# Nanobody design against a nucleotidyltransferase family protein

Target, a nucleotidyltransferase family protein from Actinomycetes: MPTGVVLAAGRGTRMGGPKAELVVDGERLMDRAVRLLAAAGCEPVCVIGRPEFSYPEVLVWWPDDLEAGLRTTLETALTLAVPAVTTTDDDPVAVMLVDQPGLTADGTRSVVAAWRPGRIAIGVIGGQRVHPVVMAARLWREAIAMAGPDEGARRFLATHPELVDEVEVPGDPADLDTPEDVARWSADRAQPPGPTQQV

Starting nanobody, numbered sequentially along its chain: EVQLVESGGGLVQAGGFLRLSCELRGSTLSRYLIAWFRQAPGKEREFVAGMLSKTYYSEFVKGRFTISRDNAKSTVYLQMSSLKPEDTAIYFCARVLTFNPGTGLAKHAYWGRGTQVTVSS

The two are predicted to dock like this:
Amino acid sequence: MPTGVVLAAGRGTRMGGPKAELVVDGERLMDRAVRLLAAAGCEPVCVIGRPEFSYPEVLVWWPDDLEAGLRTTLETALTLAVPAVTTTDDDPVAVMLVDQPGLTADGTRSVVAAWRPGRIAIGVIGGQRVHPVVMAARLWREAIAMAGPDEGARRFLATHPELVDEVEVPGDPADLDTPEDVARWSADRAQPPGPTQQV
Amino acid sequence: EVQLVESGGGLVQAGGFLRLSCELRGSTLSRYLIAWFRQAPGKEREFVAGMLSKTYYSEFVKGRFTISRDNAKSTVYLQMSSLKPEDTAIYFCARVLTFNPGTGLAKHAYWGRGTQVTVSS
């Protein structure tokens, strides 16, 4: 069973506060990410978050340096949280951010189920890569080693295209970074859904 | 509805041993960080030992204390040996929700009421 990781420590400066606690469609973005990974069969699910966060069913780990960026958050996951719950570096780890509210449980499950040893599974919606990203803990550590401060696996995936299995999934790939993004998301949901929107 | 009930505290002479128990009600043991903390008078609550898939110990208790579990009884144990007067504290069991593994600090947790351990010289 893959370990699930939710990266939720971001400050959300342009949003005016942590995105993880933002309520969209009646659910905190962090809670949604946990639910999607759990429904996909990830066990356990770990949250790398901020000290003020809590979730009754999931341990929240927080890094010492909350301002250091995405690489530090991912590094905390892979050096502290994941080793606490796994027995081998070949075990798959599914990583999800909190800022894509249009991901679905069926899509997330499809990506996790597509993972094969030595390979990388990633979701796509209309040609756009989305979370989760699934690969062995060993590969995650290689990805961190080449990442810039605000990066996760992006450079690693670009250097290893032969390992990447893209999985077409339903949903809306939109990211929420600003209050305007949230307003647009809410307005789109108030109208009849299109092919890329979820009910 | 999550409740943690500690037992097994008491008075013991230095060099002695005790076994603390923590029964979890309304929760399973698996997938959760179950940990023991302690608080001496006038001091902050400090991490003692924790269990997830692996066990973790503070430097002050390594080699002397052992954490274990019985999933069928939903119970976590702290076996304390070679007890010292400085181990005197109220010992709390917790199901930890928010944890810093570098410092051992728990920000959010379900806490038990605690059990007193007193080690006389």

All structures here are computed, and every statement about binding is a prediction from a modelled interface, not a measurement.

## CDR3 and CDR2

Round 1: what does Pro101Asp do in the binder's CDR3?

Result: The predicted effect is negative, so the starting design remains the reference. The mutation trades a rigid nonpolar ring for a negative charge, but neither design has a reliable placement on the target, so contacts cannot explain the difference.

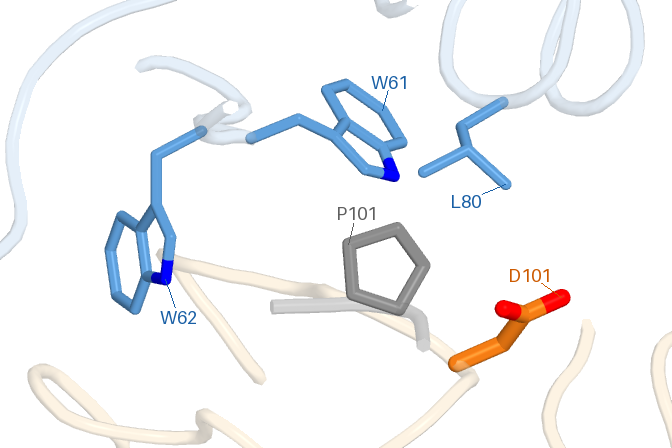
Pro101Asp with target Trp61, Trp62 and Leu80; close-ups show the old side chain in gray, the new in orange and target residues in blue. Each close-up shows one of several predicted models, with close polar atoms joined by dashes; the text follows the consensus of the predictions, so the two can differ.

Round 2: how does Ser53Arg/Leu105Gln, in CDR2 and CDR3, fare?

Result: The modelled interaction gets stronger, and this becomes the reference. The binder now has a credible placement, with Arg53 against target Val85 and Gln105 against target Trp62. Both side chains can lie along a nonpolar surface while leaving a polar tip in water, which may help, though neither can be credited alone.

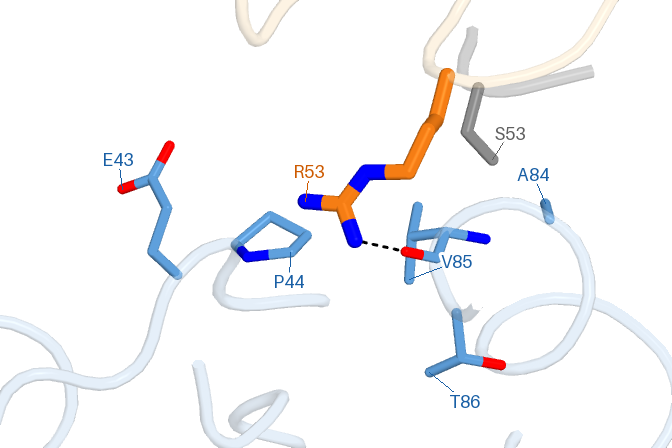
Ser53Arg with target Glu43, Ala84, Val85 and Thr86.

Round 3: what follows from Phe99Trp in CDR3?

Result: The calculation strongly favors it, and Trp99 is carried forward. Like the phenylalanine, it forms backbone hydrogen bonds with Val60 and Trp62 in a target strand and packs against Trp61. The larger ring plausibly covers Trp61 better, although its partners are unchanged. The gain comes despite binder Tyr56 loosening from target Ala84.

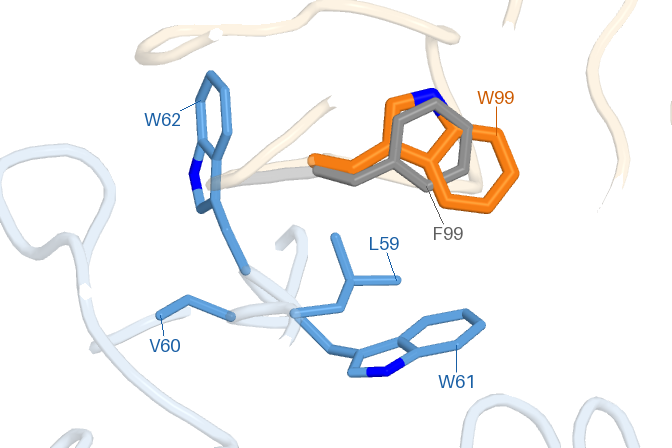
Phe99Trp with target Leu59, Val60, Trp61 and Trp62.

Round 4: how does the CDR3 pair Trp99Phe/Gly102Asp compare?

Result: The modelled interaction gets much weaker, and the reference stands. The variant has no dependable placement. It gives up the larger ring at target Trp61 and adds an acid where Gly102 grazes target Asp64. The round 2 design holds its position with Phe99, so Asp102 appears poorly tolerated in that background.

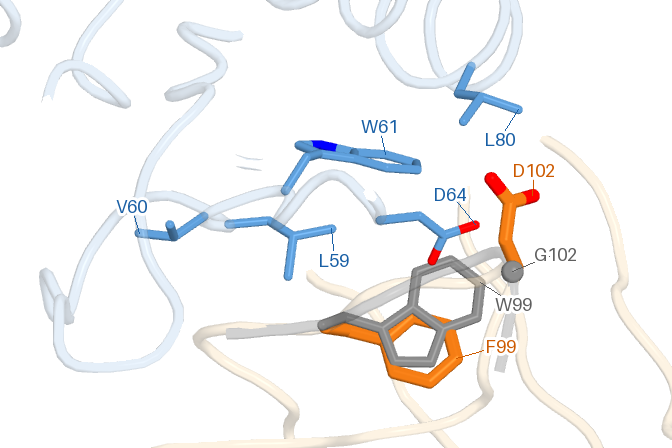
Trp99Phe/Gly102Asp laid onto the earlier design's pose, with target Val60, Trp61 and Asp64.

Round 5: what about Leu52Glu/His108Tyr, in CDR2 and CDR3?

Result: This pair is strongly disfavored and is dropped, with no trustworthy complex emerging. In the reference, Leu52 packs against target Trp61, an awkward setting for a charge. His108 hydrogen-bonds to the backbone of target Pro51 and Glu52 and rests on Ser54, an arrangement a longer tyrosine may not reproduce.

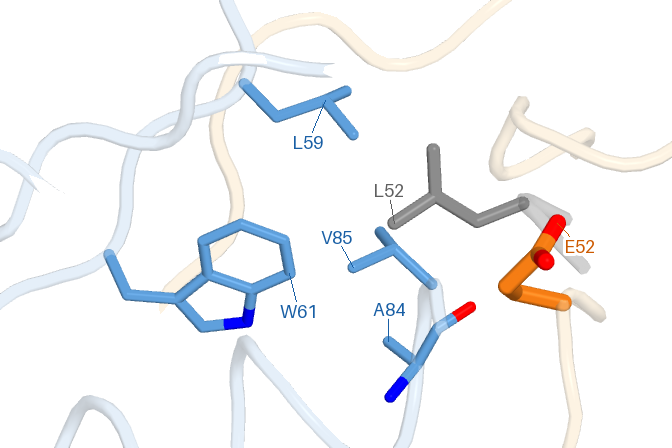
Leu52Glu with target Leu59, Trp61, Ala84 and Val85.

Round 6: where does Lys54Ile/Trp99Phe/Thr103Ser, across CDR2 and CDR3, lead?

Result: The predicted effect is strongly negative, so the reference is kept. Lys54 packs against target Pro83 and Ala84, whereas the shorter Ile54 reaches only Ala84. Phe99 keeps the strand contacts, and Ser103 skims target Asp64 as threonine does. Given round 3, the smaller ring at 99 is a likely contributor.

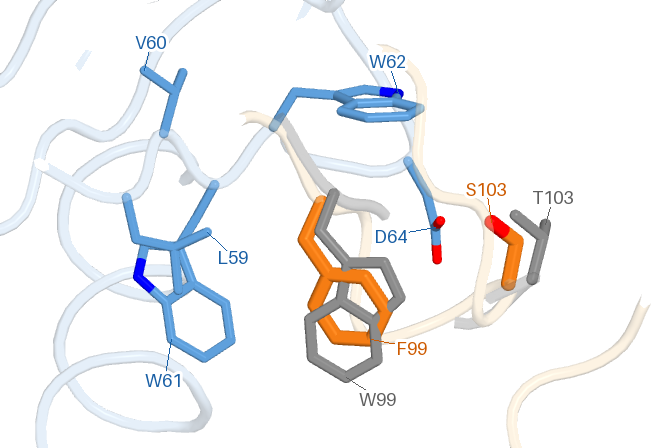
Trp99Phe/Thr103Ser with target Val60, Trp61, Trp62 and Asp64.

Round 7: what happens with Thr98Pro/Trp99Tyr/Gly102Ser in CDR3?

Result: Predicted binding falls sharply, the placement becomes uncertain, and the variant is set aside. Thr98 normally packs against target Pro51 and Val60 and hydrogen-bonds to the Phe53 backbone. Proline cannot donate a hydrogen bond and may distort the segment pairing with the target strand. The smaller ring at 99 and reduced flexibility at 102 could also matter.

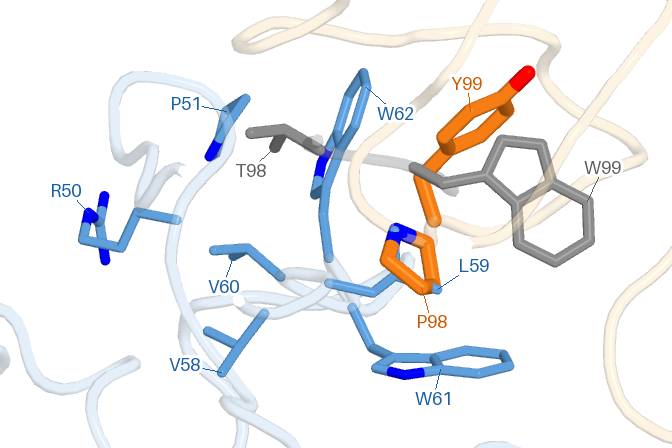
Thr98Pro/Trp99Tyr laid onto the earlier design's pose, with target Pro51, Val60, Trp61 and Trp62.

## Around the target's loops and helix

Round 8: what is the effect of Tyr56Leu/His108Lys, in CDR2 and CDR3?

Result: The calculation strongly disfavors it, and neither mutation is kept. Lys108 packs on target Glu52 and bonds to its backbone, but loses histidine's contacts with Pro51 and Ser54. Leu56 still brushes target Ala84 but no longer Trp61. Binder Lys54 leaves target Pro83, while it and Arg53 gain hydrogen bonds to the target backbone at Ala84, Thr86 and Glu43. Extra hydrogen bonds evidently do not guarantee a better predicted fit.

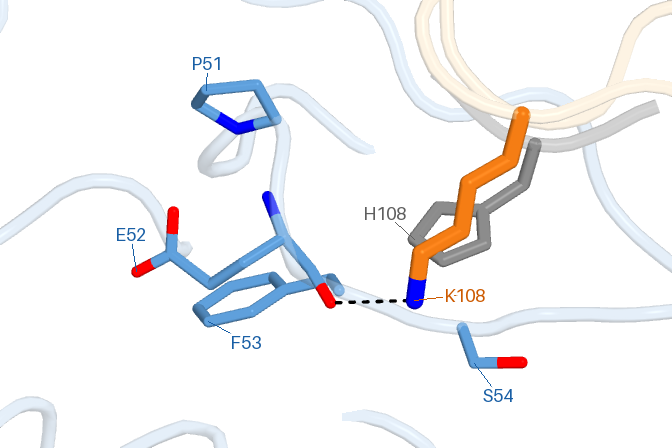
His108Lys with target Pro51, Glu52, Phe53 and Ser54.

Round 9: how does Leu33Met/Gln105Trp, in CDR1 and CDR3, perform?

Result: The modelled interaction weakens greatly, leaving the reference in place. The contacts of Leu33 with target Leu59 and Gln105 with target Trp62 give way to an unresolved placement. Methionine is more flexible than leucine and tryptophan far bulkier than glutamine, so either may spoil the fit.

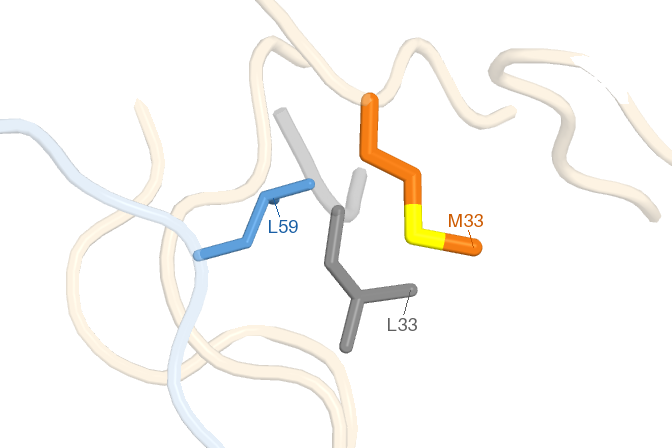
Leu33Met with target Leu59.

Round 10: what comes of Arg53Ile/Pro101Gly/Tyr110Pro, in CDR2 and CDR3?

Result: The predicted effect is heavily negative, with no reliable complex, and the reference stays. Arg53 bonds backbone to backbone with target Ala84 and lies along Val85, Thr86 and Thr87, a span isoleucine probably cannot cover. Glycine removes the ring that Pro101 sets against target Trp61 and Leu80. Tyr110 only grazes target Pro56, but a proline there might bend CDR3.

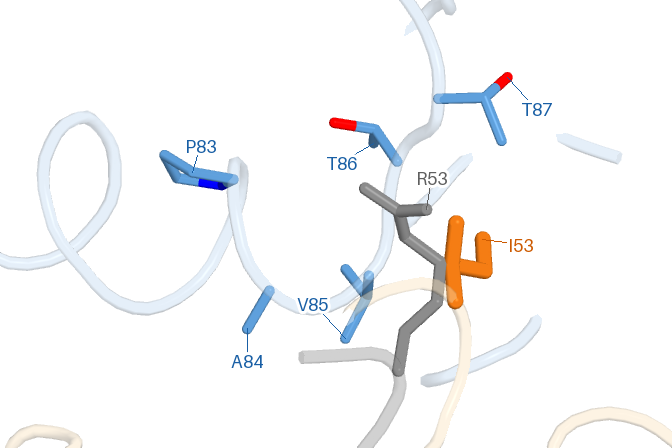
Arg53Ile with target Ala84, Val85, Thr86 and Thr87.

Round 11: what does Tyr56Phe/Gly102Asp/Thr103Ser do across CDR2 and CDR3?

Result: The calculation favors this combination, which becomes the reference. Phe56 packs against target Ala84, which tyrosine only brushes, and Ser103 drifts away from the target. Asp102 packs against target Asp64 and hydrogen-bonds to its backbone, perhaps offsetting the repulsion of like charges. No mutation is isolated here, and the contrast with round 4 suggests that Asp102 depends on its neighbors, possibly Trp99.

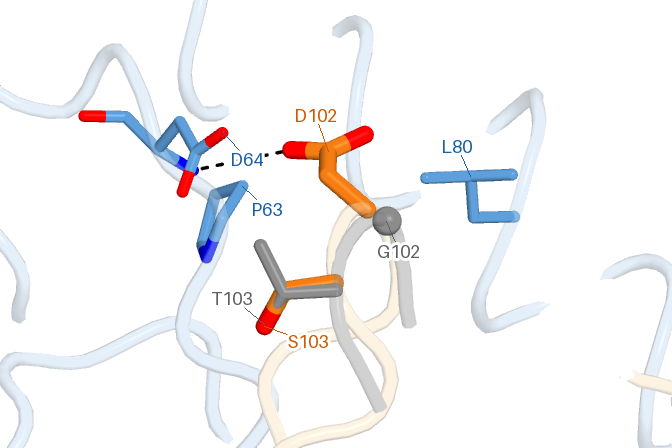
Gly102Asp/Thr103Ser with target Pro63, Asp64 and Leu80.

Round 12: how does CDR3 respond to Asn100Leu/Pro101Tyr/His108Val?

Result: The modelled interaction is much weaker and the placement doubtful, so the trio is discarded. Asn100 packs on target Trp62 and hydrogen-bonds to its backbone and to Asp64, while His108 bonds to the target Pro51 backbone. Leucine and valine side chains cannot form such bonds, and tyrosine may be too large for Pro101's place against target Trp61 and Leu80.

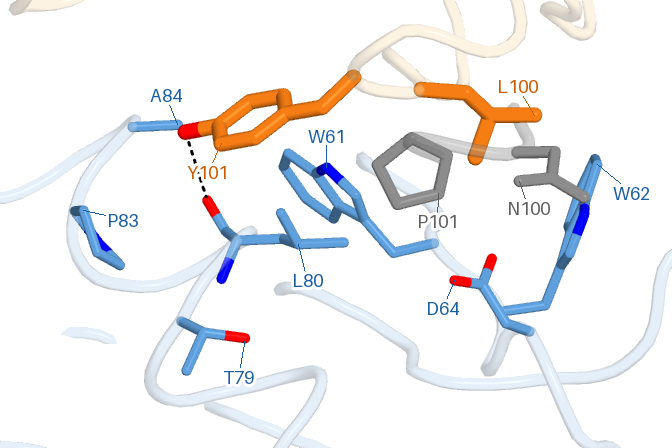
Asn100Leu/Pro101Tyr with target Trp61, Trp62, Asp64 and Leu80.

Round 13: what about Leu33Gly/Lys54Phe, in CDR1 and CDR2?

Result: A large predicted loss keeps the reference unchanged, and the variant finds no convincing position. Glycine removes the side chain that meets target Leu59. Lys54 packs against Pro83 and Ala84 in a target helix and bonds backbone to backbone with Ala84, where a rigid ring may fit less well.

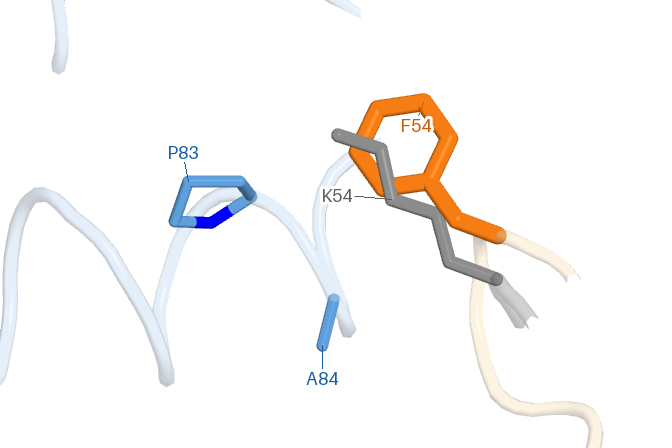
Lys54Phe with target Pro83 and Ala84.

Round 14: how does the CDR2 pair Lys54Glu/Phe56Leu fare?

Result: It is strongly disfavored and goes no further. Both reference residues pack against target Ala84, and with both replaced the complex cannot be placed reliably. A shorter, oppositely charged residue at 54 and a smaller one at 56 may cover this patch poorly.

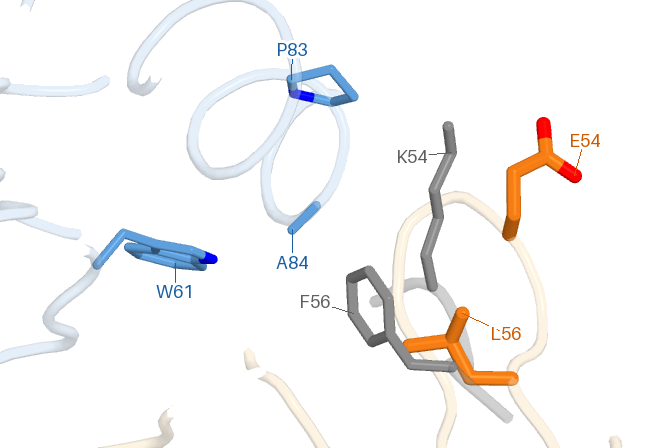
Lys54Glu/Phe56Leu with target Trp61, Pro83 and Ala84.

## Along the target's strand and the loop before it

Round 15: what follows from Lys54Leu/Thr98Met/His108Ile, in CDR2 and CDR3?

Result: The predicted effect is strongly negative, and the reference holds. All three positions turn nonpolar, and no dependable placement remains. Thr98 and His108 lose the polar groups suited to bonding with the target backbone at Phe53 and Pro51, a plausible cost. Leucine may also fall short of lysine's reach to target Pro83.

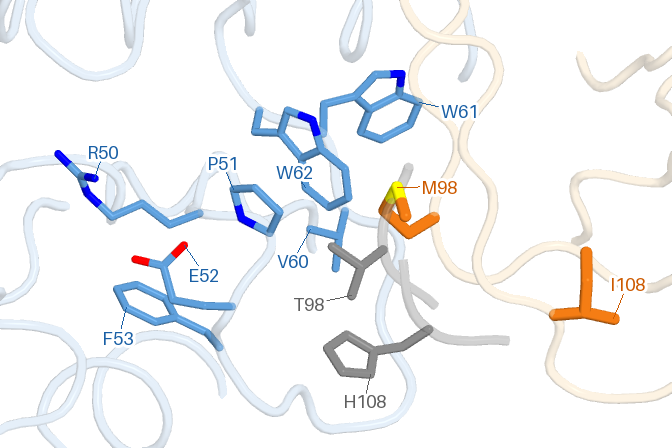
Thr98Met/His108Ile with target Pro51, Glu52, Phe53 and Val60.

Round 16: what does Leu52Ala/Leu97Trp do in CDR2 and CDR3?

Result: The modelled interaction gets far weaker, with an uncertain placement, and the pair is left behind. Alanine removes most of the side chain that meets target Trp61. Leu97 packs against target Pro56 and bonds backbone to backbone with Val60, so a bulky tryptophan might push the paired segments apart.

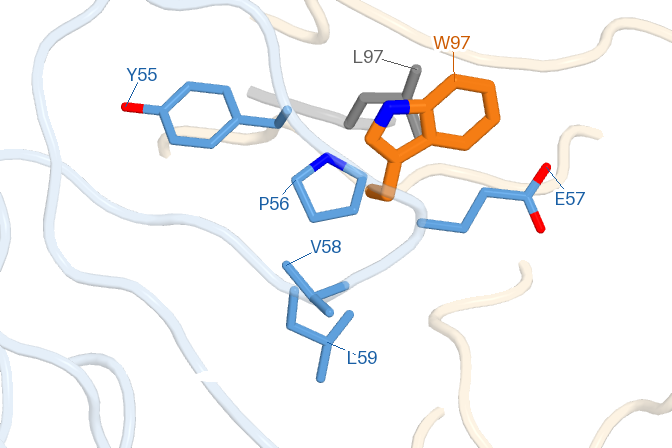
Leu97Trp with target Tyr55, Pro56, Val58 and Leu59.

Round 17: how does Tyr32Leu/Val96Arg/Asn100Leu, in CDR1 and CDR3, compare?

Result: The calculation disfavors it by a wide margin and yields no credible complex, so the reference stays. Tyr32 packs against and hydrogen-bonds to target Glu57, and leucine lacks its hydroxyl. Arg96 puts a large charged group where valine skims target Leu59. Leu100 again removes the amide suited to target Trp62 and Asp64.

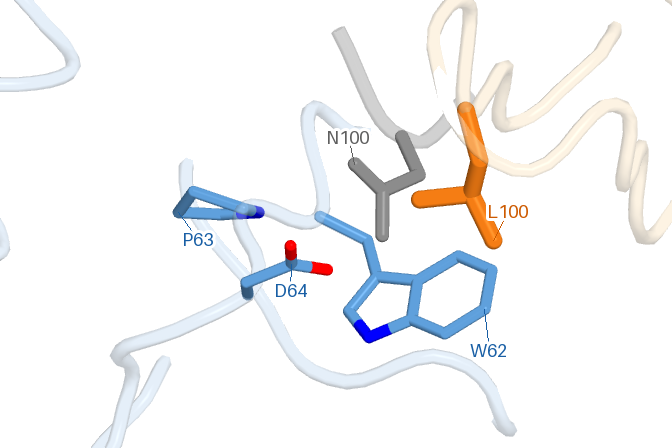
Asn100Leu laid onto the earlier design's pose, with target Trp62, Pro63 and Asp64.

## What the target asks of a binder

The best design comes from round 11 and carries Ser53Arg/Tyr56Phe/Phe99Trp/Gly102Asp/Thr103Ser/Leu105Gln. Its modelled interface is confident, and its predicted binding is far stronger than that of the start.

Final sequence: EVQLVESGGGLVQAGGFLRLSCELRGSTLSRYLIAWFRQAPGKEREFVAGMLRKTFYSEFVKGRFTISRDNAKSTVYLQMSSLKPEDTAIYFCARVLTWNPDSGQAKHAYWGRGTQVTVSS

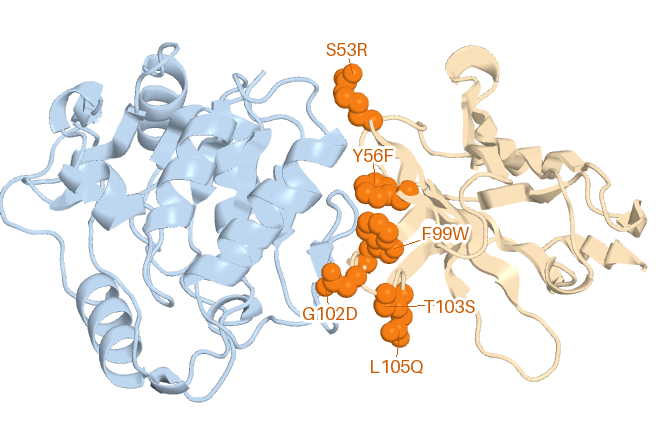
The whole final complex, with the target pale blue, the binder pale orange and side chains that differ from the start as orange spheres.

The predictions favor a CDR3 that pairs with the target's Val60–Trp62 strand through the backbones of Leu97 and Trp99. Tryptophan over phenylalanine at 99 is the clearest single preference. Binder Leu52 and Pro101 add compact nonpolar packing around target Trp61, Leu33 covers target Leu59, and Gln105 and Lys107 lie against target Trp62.

Around this core, the favored designs keep hydrogen-bonding side chains: Thr98 and His108 at the target's Pro51–Ser54 loop, Asn100 at target Asp64 and Tyr32 at target Glu57. Binder Arg31 forms a salt bridge with target Glu43. Along target Pro83–Thr87, the predictions favor the long side chains of Arg53 and Lys54, with Phe56 against Ala84.

The calculations argue against making these polar residues nonpolar, shrinking or charging the nonpolar core, adding bulk at 97, 101 or 105, and placing proline at 98. Asp102 is favored only in one combination. Most of these mutations are tested in groups, so the warnings are firmer for the combinations than for any one residue.